# Reading a minibinder interface on a ribosomal protein acetyltransferase

The binder covers a surface made of an exposed strand edge, the neighbouring helices and a tyrosine-bearing loop. That surface belongs to [ribosomal protein bS18]-alanine N-acetyltransferase from a Gammaproteobacteria bacterium.

Target sequence: MRFSDLELVVKNETAAYEYPWTKRIFIDCLTAGHQCWVLANKRQIVAHGVMSLAVGECHLLTLCVHPDYQGAGYGRKLLKLLMDRAYKLDAVDCFLEVRSANSVAISLYRSLGFTQIGKRKSYYPNAEGQEDALIMSRSLPLS

The starting design is a 65-residue minibinder that meets the target through a short strand, two helices and their loops.

Starting sequence: DDEDEEFYQMEPDSGSRTPEFLRERAEEIEEILERMERSGDDGIANYRLYAQLLASLQILIRALQ

Structure prediction before any mutation:
Amino acid sequence: MRFSDLELVVKNETAAYEYPWTKRIFIDCLTAGHQCWVLANKRQIVAHGVMSLAVGECHLLTLCVHPDYQGAGYGRKLLKLLMDRAYKLDAVDCFLEVRSANSVAISLYRSLGFTQIGKRKSYYPNAEGQEDALIMSRSLPLS
Amino acid sequence: DDEDEEFYQMEPDSGSRTPEFLRERAEEIEEILERMERSGDDGIANYRLYAQLLASLQILIRALQ
């Protein structure tokens, strides 16, 4: 059996989302020097996130909790750890896009002080065609 | 449970950082972006993700010269 964090991350991503990132996208993020972080226990990867950093800005690109661990606060825990990491890497603002219908994720981001700063029309694919994105931001550090 | 979790960064493969490899991948991503522009079928999110990856790769390539 192959033992690889990447394989486990891709498995979790595919299990959690209708439109998951591919293994190739994760490889490209690692190659490009994006910040790819995991929260793991001895049994498995509990959550993963990818963010890019440029000129004092952090862009949260994906945040995923293993399906068996959803609803237990791990998304919030990972997001706090990522934003602390981003601040230590000299980011002073964080930006993200989120599907307008993803009320769970929007509530999480708002609970950590993210606010909507814009909207991108027809940004994401969905079963009906396309879905709008909310653009949200927050200054760092989180506290 | 949660007190035993580790927070750590994933590492790229050691061979994925050579200038030759980076240039080759950047060229492949340019082709992907051109295809998306011609087709018009892809979501804006995917286009922007690949555009950002290309920009990041180009910065890294320049830094290694």

All structures here, and all verdicts on whether binding rises, falls or holds, are computed rather than measured. Mutations are always in the binder, and each variant is compared with the parent, meaning the best design so far.

## 1. E5M/I29K

Does E5M/I29K weaken or strengthen the predicted grip on the target?

Result: It weakens it greatly.

The parent's Glu5, just before the strand, lies against target Leu39, Ala40 and Tyr74, hydrogen-bonds to Tyr74 and forms a salt bridge with Lys77. Its Ile29, in the first helix, only grazes target Asp28. Methionine cannot form that bridge, but the variant cannot be placed reliably, so the cause is uncertain.

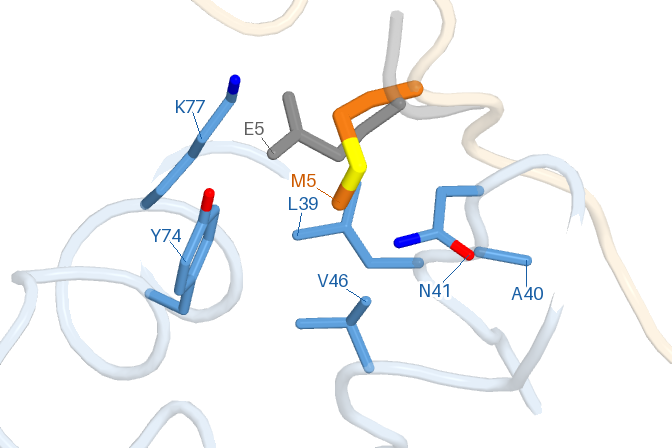
E5M near target Tyr74 and Lys77, with the old side chain gray, the new one orange and target residues blue. These views use one predicted model apiece and draw its polar contacts as dashes; the description keeps to bonds found in a majority of the models.

## 2. E5D/L57V

Which direction does predicted binding move with E5D/L57V?

Result: Sharply downward.

Asp5 keeps the bridge to target Lys77 but loses Leu39, Ala40 and Tyr74. In the second helix, Val57 retains target Ala32 but loses Thr31, and binder Ser56 gives up its hydrogen bond to target His34. Both side chains are shorter, so lost reach is a plausible cause.

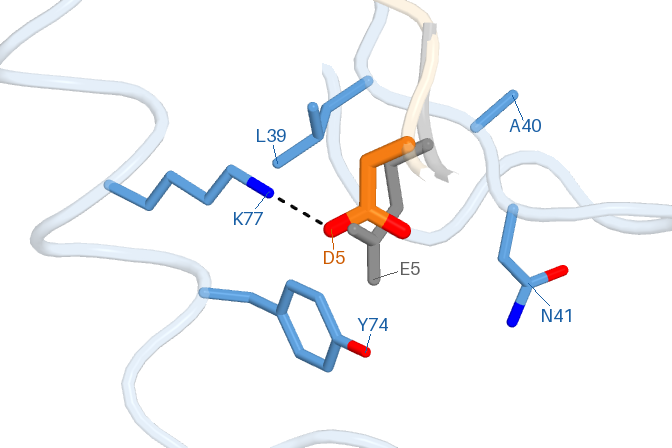
E5D beside target Leu39, Tyr74 and Lys77.

## 3. D2V/Q9Y

With D2V/Q9Y, is the binder predicted to be stronger or weaker?

Result: Much weaker.

Loop position 2 has no stable contact either way. On the strand, Gln9 rests on target Trp37, while Tyr9 also reaches Leu39, Lys77, Leu78 and Leu81. However, binder Phe7 loses Trp37, and binder Tyr8 loses its backbone pairing with target Val38. The new contacts may come at the expense of the strand's fit.

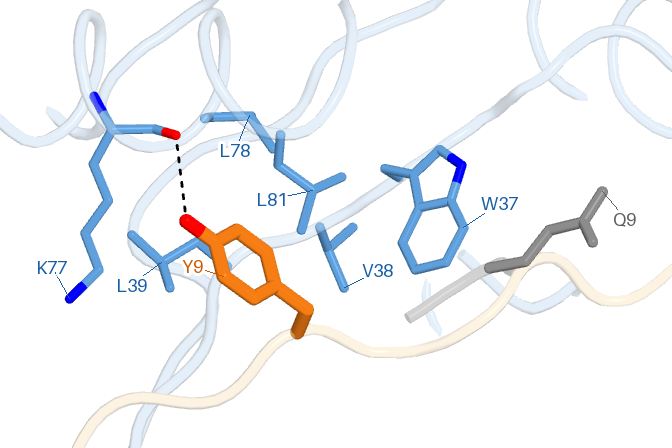
Q9Y near target Trp37, Leu78 and Leu81, with the old binder laid onto the new pose.

## 4. F7V/M10N

Does F7V/M10N loosen or tighten the modelled grip?

Result: It loosens it greatly.

Phe7, on the strand, covers target Trp37, Leu78, Leu81 and Leu82; Val7 gains Leu39 but drops Leu78 and Leu82. Met10, just past the strand, fills a largely hydrophobic patch. Polar Asn10 keeps target Leu30 and Cys36 but loses Asp5, Leu6, Val9 and Val38. Either mutation could contribute.

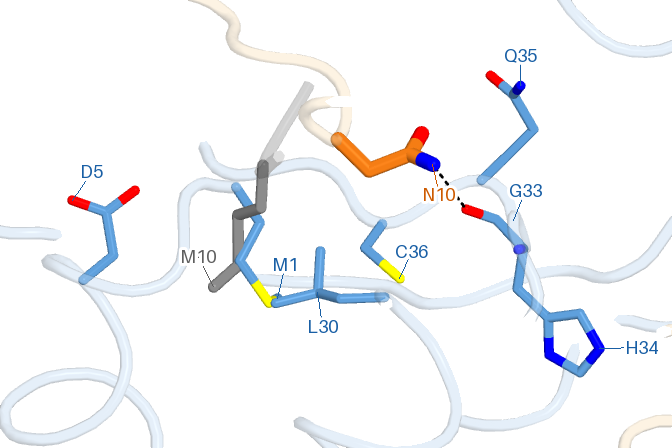
M10N beside target Leu30, His34 and Cys36.

## 5. M10N/I44T

Which way does computed binding go with M10N/I44T?

Result: Downward.

Asn10 again leaves target Leu6, Val9 and Val38, and its new hydrogen bonds to the target backbone apparently do not compensate. In the binder's loop, Ile44 packs and pairs its backbone with target Tyr123, which Thr44 merely brushes. The two effects cannot be separated here.

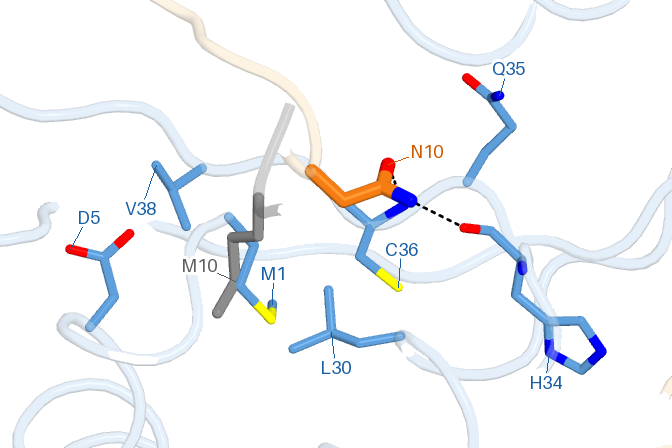
M10N near target Met1, Leu30, His34 and Cys36.

## 6. E11I

Would you expect E11I to make a stronger or weaker binder?

Result: Weaker, by prediction.

Glutamate and isoleucine at this loop position both just skim target Leu30, so the contacts do not explain the drop.

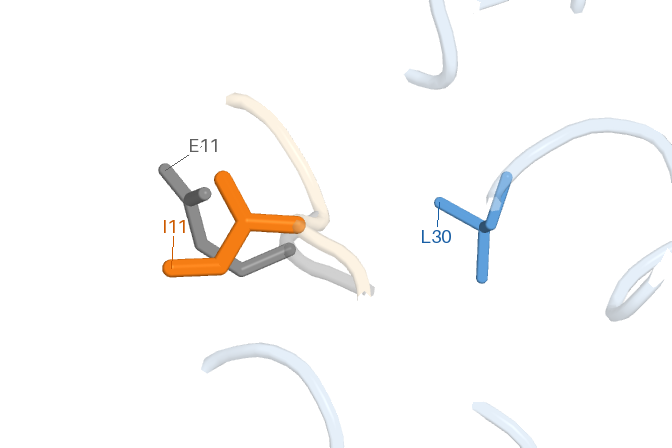
E11I beside target Leu30.

## 7. F7I/F21L

Does F7I/F21L weaken or strengthen the predicted grip?

Result: Neither; it is essentially unchanged.

Ile7 keeps target Leu81 and trades Trp37, Leu78 and Leu82 for Leu39 and Lys77. In the first helix, Leu21 loses the contact Phe21 made with target Thr31. Binder Asp4 gains a salt bridge to target Lys42, which may offset the losses.

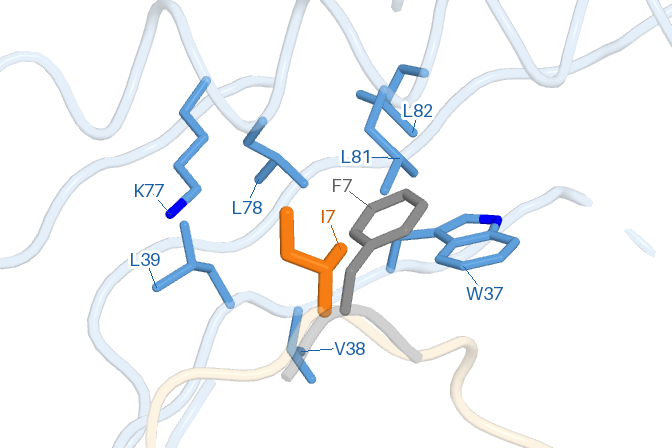
F7I among target Trp37, Leu39, Lys77 and Leu81.

## 8. D42I

Which direction does predicted binding move with D42I?

Result: Upward, and this variant becomes the parent.

Neither residue at this loop position touches the target steadily. Nearby, binder Arg48 gains packing against target Arg120, while binder Ile44 loses its hold on Tyr123. The benefit may be indirect, through loop shape or the removed charge; the contacts do not settle it.

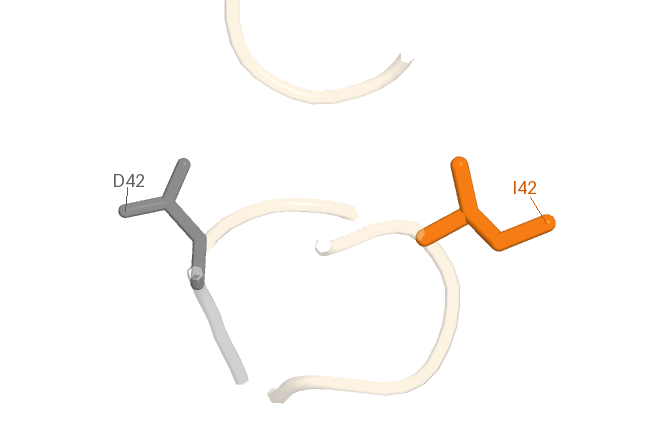
D42I with the old binder laid onto the new pose and no target residue close enough to draw.

## 9. Q9M/R17K

Is Q9M/R17K predicted to give a stronger or weaker binder?

Result: Weaker.

Met9 stays on target Trp37, though binder Phe7 loses target Leu82 and binder Met10 loses target Val9. In the binder's loop, Arg17 lies against target Thr31 and hydrogen-bonds to its backbone, whereas Lys17 has no lasting contact. Charge alone may not replace arginine's longer, branched tip.

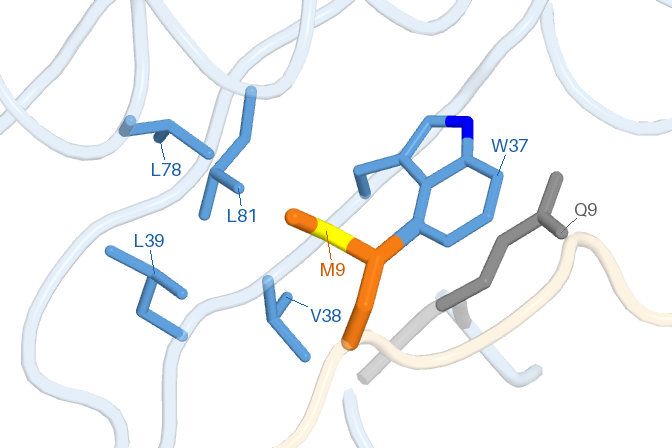
Q9M near target Trp37, with the old binder laid onto the new pose.

## 10. E5R

Does E5R loosen or tighten the modelled grip?

Result: It loosens it.

Arg5 lies against target Leu39 and Tyr74, but Glu5's hydrogen bond to Tyr74 and bridge to Lys77 are gone. Together with the methionine and aspartate variants, this suggests a need for both negative charge and glutamate's length.

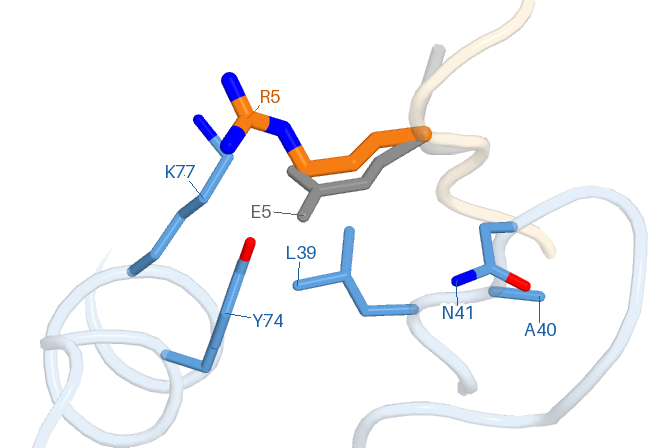
E5R beside target Leu39, Tyr74 and Lys77.

## 11. E6W/D13W

Which way does computed binding go with E6W/D13W?

Result: Downward.

Trp6 keeps the strand's backbone pairing with target Ala40 and adds packing on Ala40, Asn41 and Lys42, while binder Tyr8 loses Ala40. In the loop, Asp13 had no regular partner, and Trp13 only grazes target Met1. The added bulk seems to find no useful pocket.

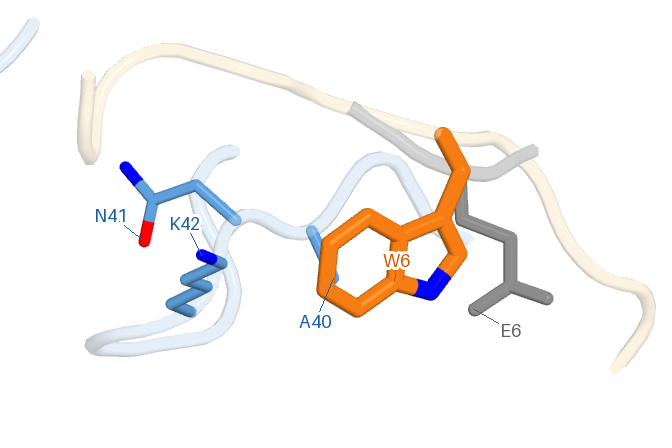
E6W beside target Ala40, Asn41 and Lys42.

## 12. A45L

Would you expect A45L to make a stronger or weaker binder?

Result: Far weaker, by prediction.

Like Ala45, Leu45 in the second helix pairs its backbone with target Tyr123 and sits against Tyr123 and Tyr124. Unchanged partners do not explain so large a loss, though the space may suit only a small side chain.

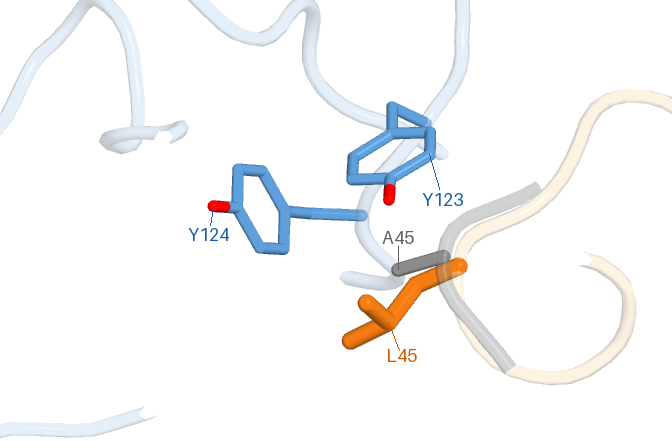
A45L against target Tyr123 and Tyr124.

## 13. L60Y

Does L60Y weaken or strengthen the predicted grip?

Result: It weakens it.

Leu60, late in the second helix, rests on target Ala32, and Tyr60 loses that contact. The larger, more polar ring probably fits this spot poorly, and a new salt bridge from binder Glu3 to target Arg43 does not rescue the variant.

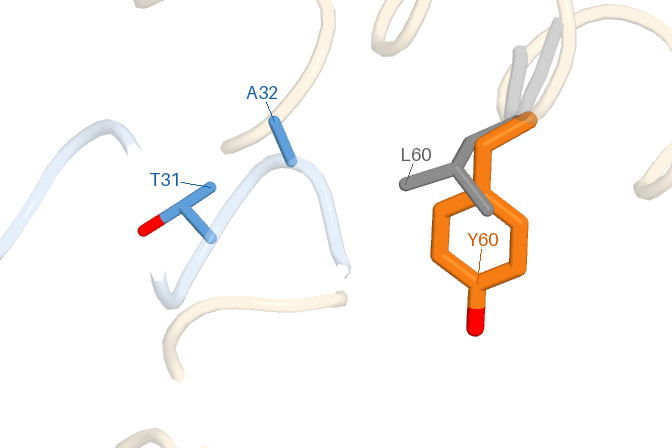
L60Y near target Thr31 and Ala32.

## 14. Q9V

Which direction does predicted binding move with Q9V?

Result: Steeply downward.

Val9 still touches target Trp37, but binder Phe7 loses target Leu78 and Leu82, and binder Tyr8 no longer pairs with the Val38 backbone. Although valine generally suits strands, here it appears to unsettle its neighbours.

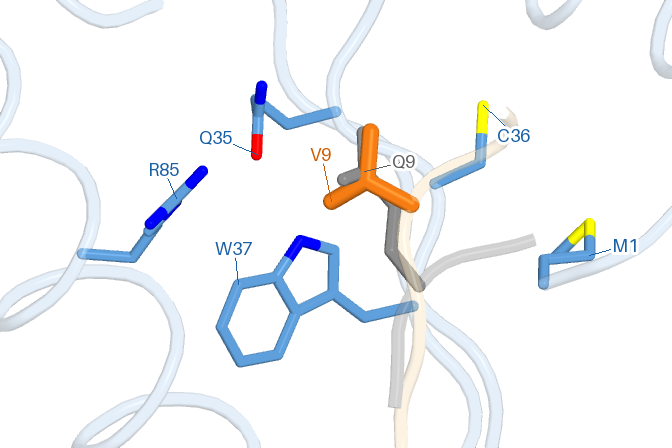
Q9V near target Gln35, Trp37 and Arg85.

## 15. D13E/F21Y

With D13E/F21Y, is the binder predicted to be stronger or weaker?

Result: Stronger, and both mutations pass into the new parent.

The longer Glu13 reaches target Phe3, where Asp13 had no steady contact. Tyr21 keeps the ring against target Thr31. Binder Arg17 adds a hydrogen bond to the target's Leu30 backbone, and binder Gln52 regains one to target Ser52. Neither mutation can be credited alone.

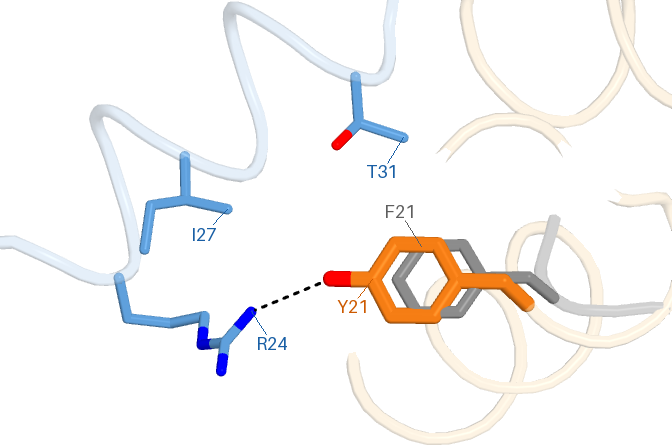
F21Y near target Arg24, Ile27 and Thr31.

## 16. M10N/L53I

Does M10N/L53I loosen or tighten the modelled grip?

Result: It loosens it greatly.

Asn10 abandons the hydrophobic patch and the backbone pairing with target Cys36, shifting to Met1 and Arg2. Binder Pro12 and Glu13 lose their contacts too. In the second helix, Ile53 keeps target Asp28 and Cys29 but loses His34. The displaced loop is a likely contributor.

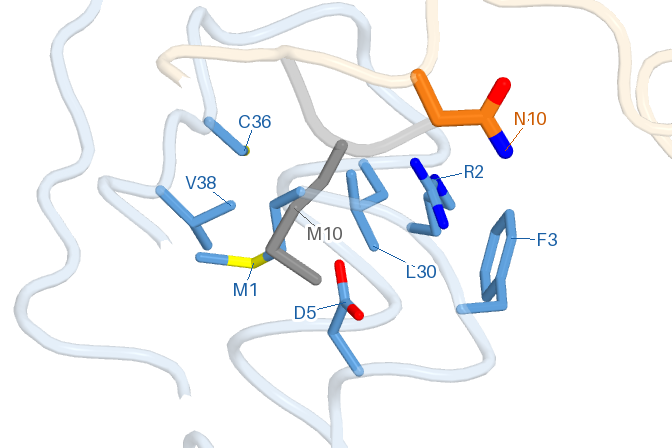
M10N near target Met1, Arg2, Leu30 and Cys36.

## 17. Q9Y

Which way does computed binding go with Q9Y?

Result: Downward.

Tyr9 rests on target Trp37 just as Gln9 does, so the contacts offer no explanation. The variant does show that tyrosine here is unfavorable without D2V.

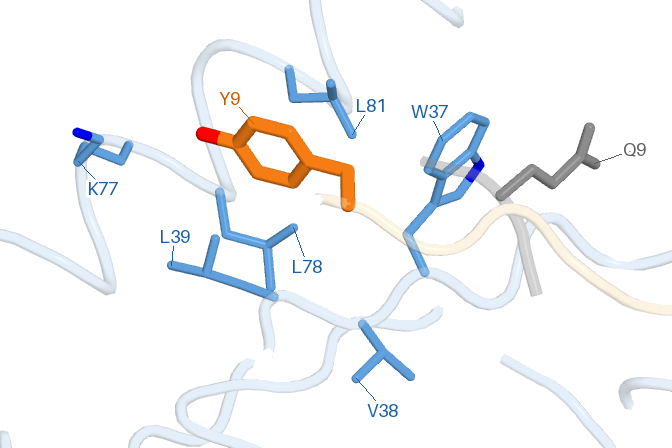
Q9Y near target Trp37 and Leu81, with the old binder laid onto the new pose.

## 18. Y8R/L57I

Would you expect Y8R/L57I to make a stronger or weaker binder?

Result: Neither; it is predicted to be comparable, and the parent stays.

On the strand, Arg8 replaces Tyr8's hydrogen bond to target Asp5 with a salt bridge and keeps the Val38 pairing, but loses Arg2 and Ala40. Ile57 retains target Ala32 without Thr31, and binder Ser56 loses target His34. The new bridge may balance these losses.

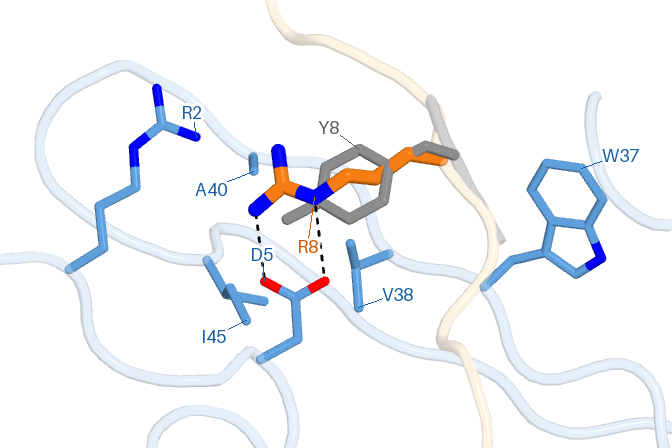
Y8R near target Arg2, Asp5 and Val38.

## 19. Q9E/M10N

Does Q9E/M10N weaken or strengthen the predicted grip?

Result: It weakens it greatly.

Glu9 leaves target Trp37 and only brushes Met1 and Arg2. Asn10 loses target Leu6, Val9 and Val38, and the backbone pairings of binder positions 8 and 10 with Val38 and Cys36 disappear. The strand appears to slip off the target's edge.

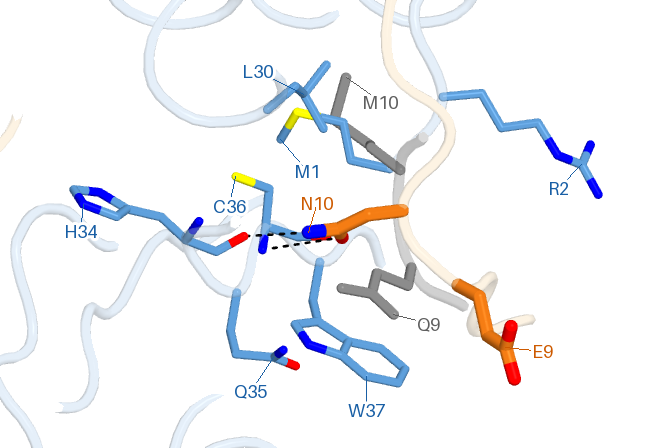
Q9E/M10N near target Leu30, Cys36 and Trp37.

## What the target wants from a binder

The best design is variant 15, which carries D13E/F21Y/D42I and is predicted to bind better than the start, with a confidently modelled interface.

Final sequence: DDEDEEFYQMEPESGSRTPEYLRERAEEIEEILERMERSGDIGIANYRLYAQLLASLQILIRALQ

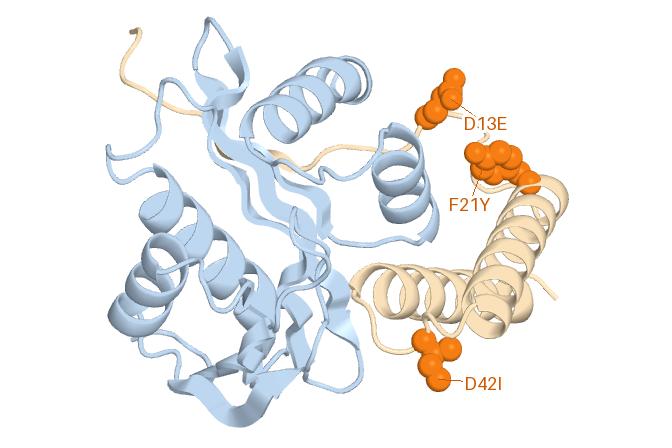
The final complex, with the target pale blue, the binder pale orange and side chains that differ from the start as orange spheres.

The predictions favor a binder whose backbone pairs with target Ala40, Val38 and Cys36 through positions 6, 8 and 10. Around that strand, they favor Glu5 for target Tyr74 and Lys77, a sizeable hydrophobic residue at position 7 for Leu81, and a hydrogen-bond donor at position 8 for Asp5. Gln9, on target Trp37, outperforms every replacement tried. Met10 suits the patch around target Leu6, Val9 and Leu30; every variant with asparagine there fares worse, though each carries a second mutation.

Along the helices, the predictions favor a small Ala45 against target Tyr123 and Tyr124, and aliphatic side chains at positions 53, 57 and 60 for the stretch from Asp28 to His34. They also support Arg17 beside target Thr31, Glu13 and Tyr21 as a pair, and isoleucine at position 42, despite its lack of direct contact.

They disfavor reversing the charge at position 5, isoleucine at 11, added bulk at 45 or 60, and changes that break the strand pairing. Extra contacts from one side chain are a poor guide when its neighbours lose theirs.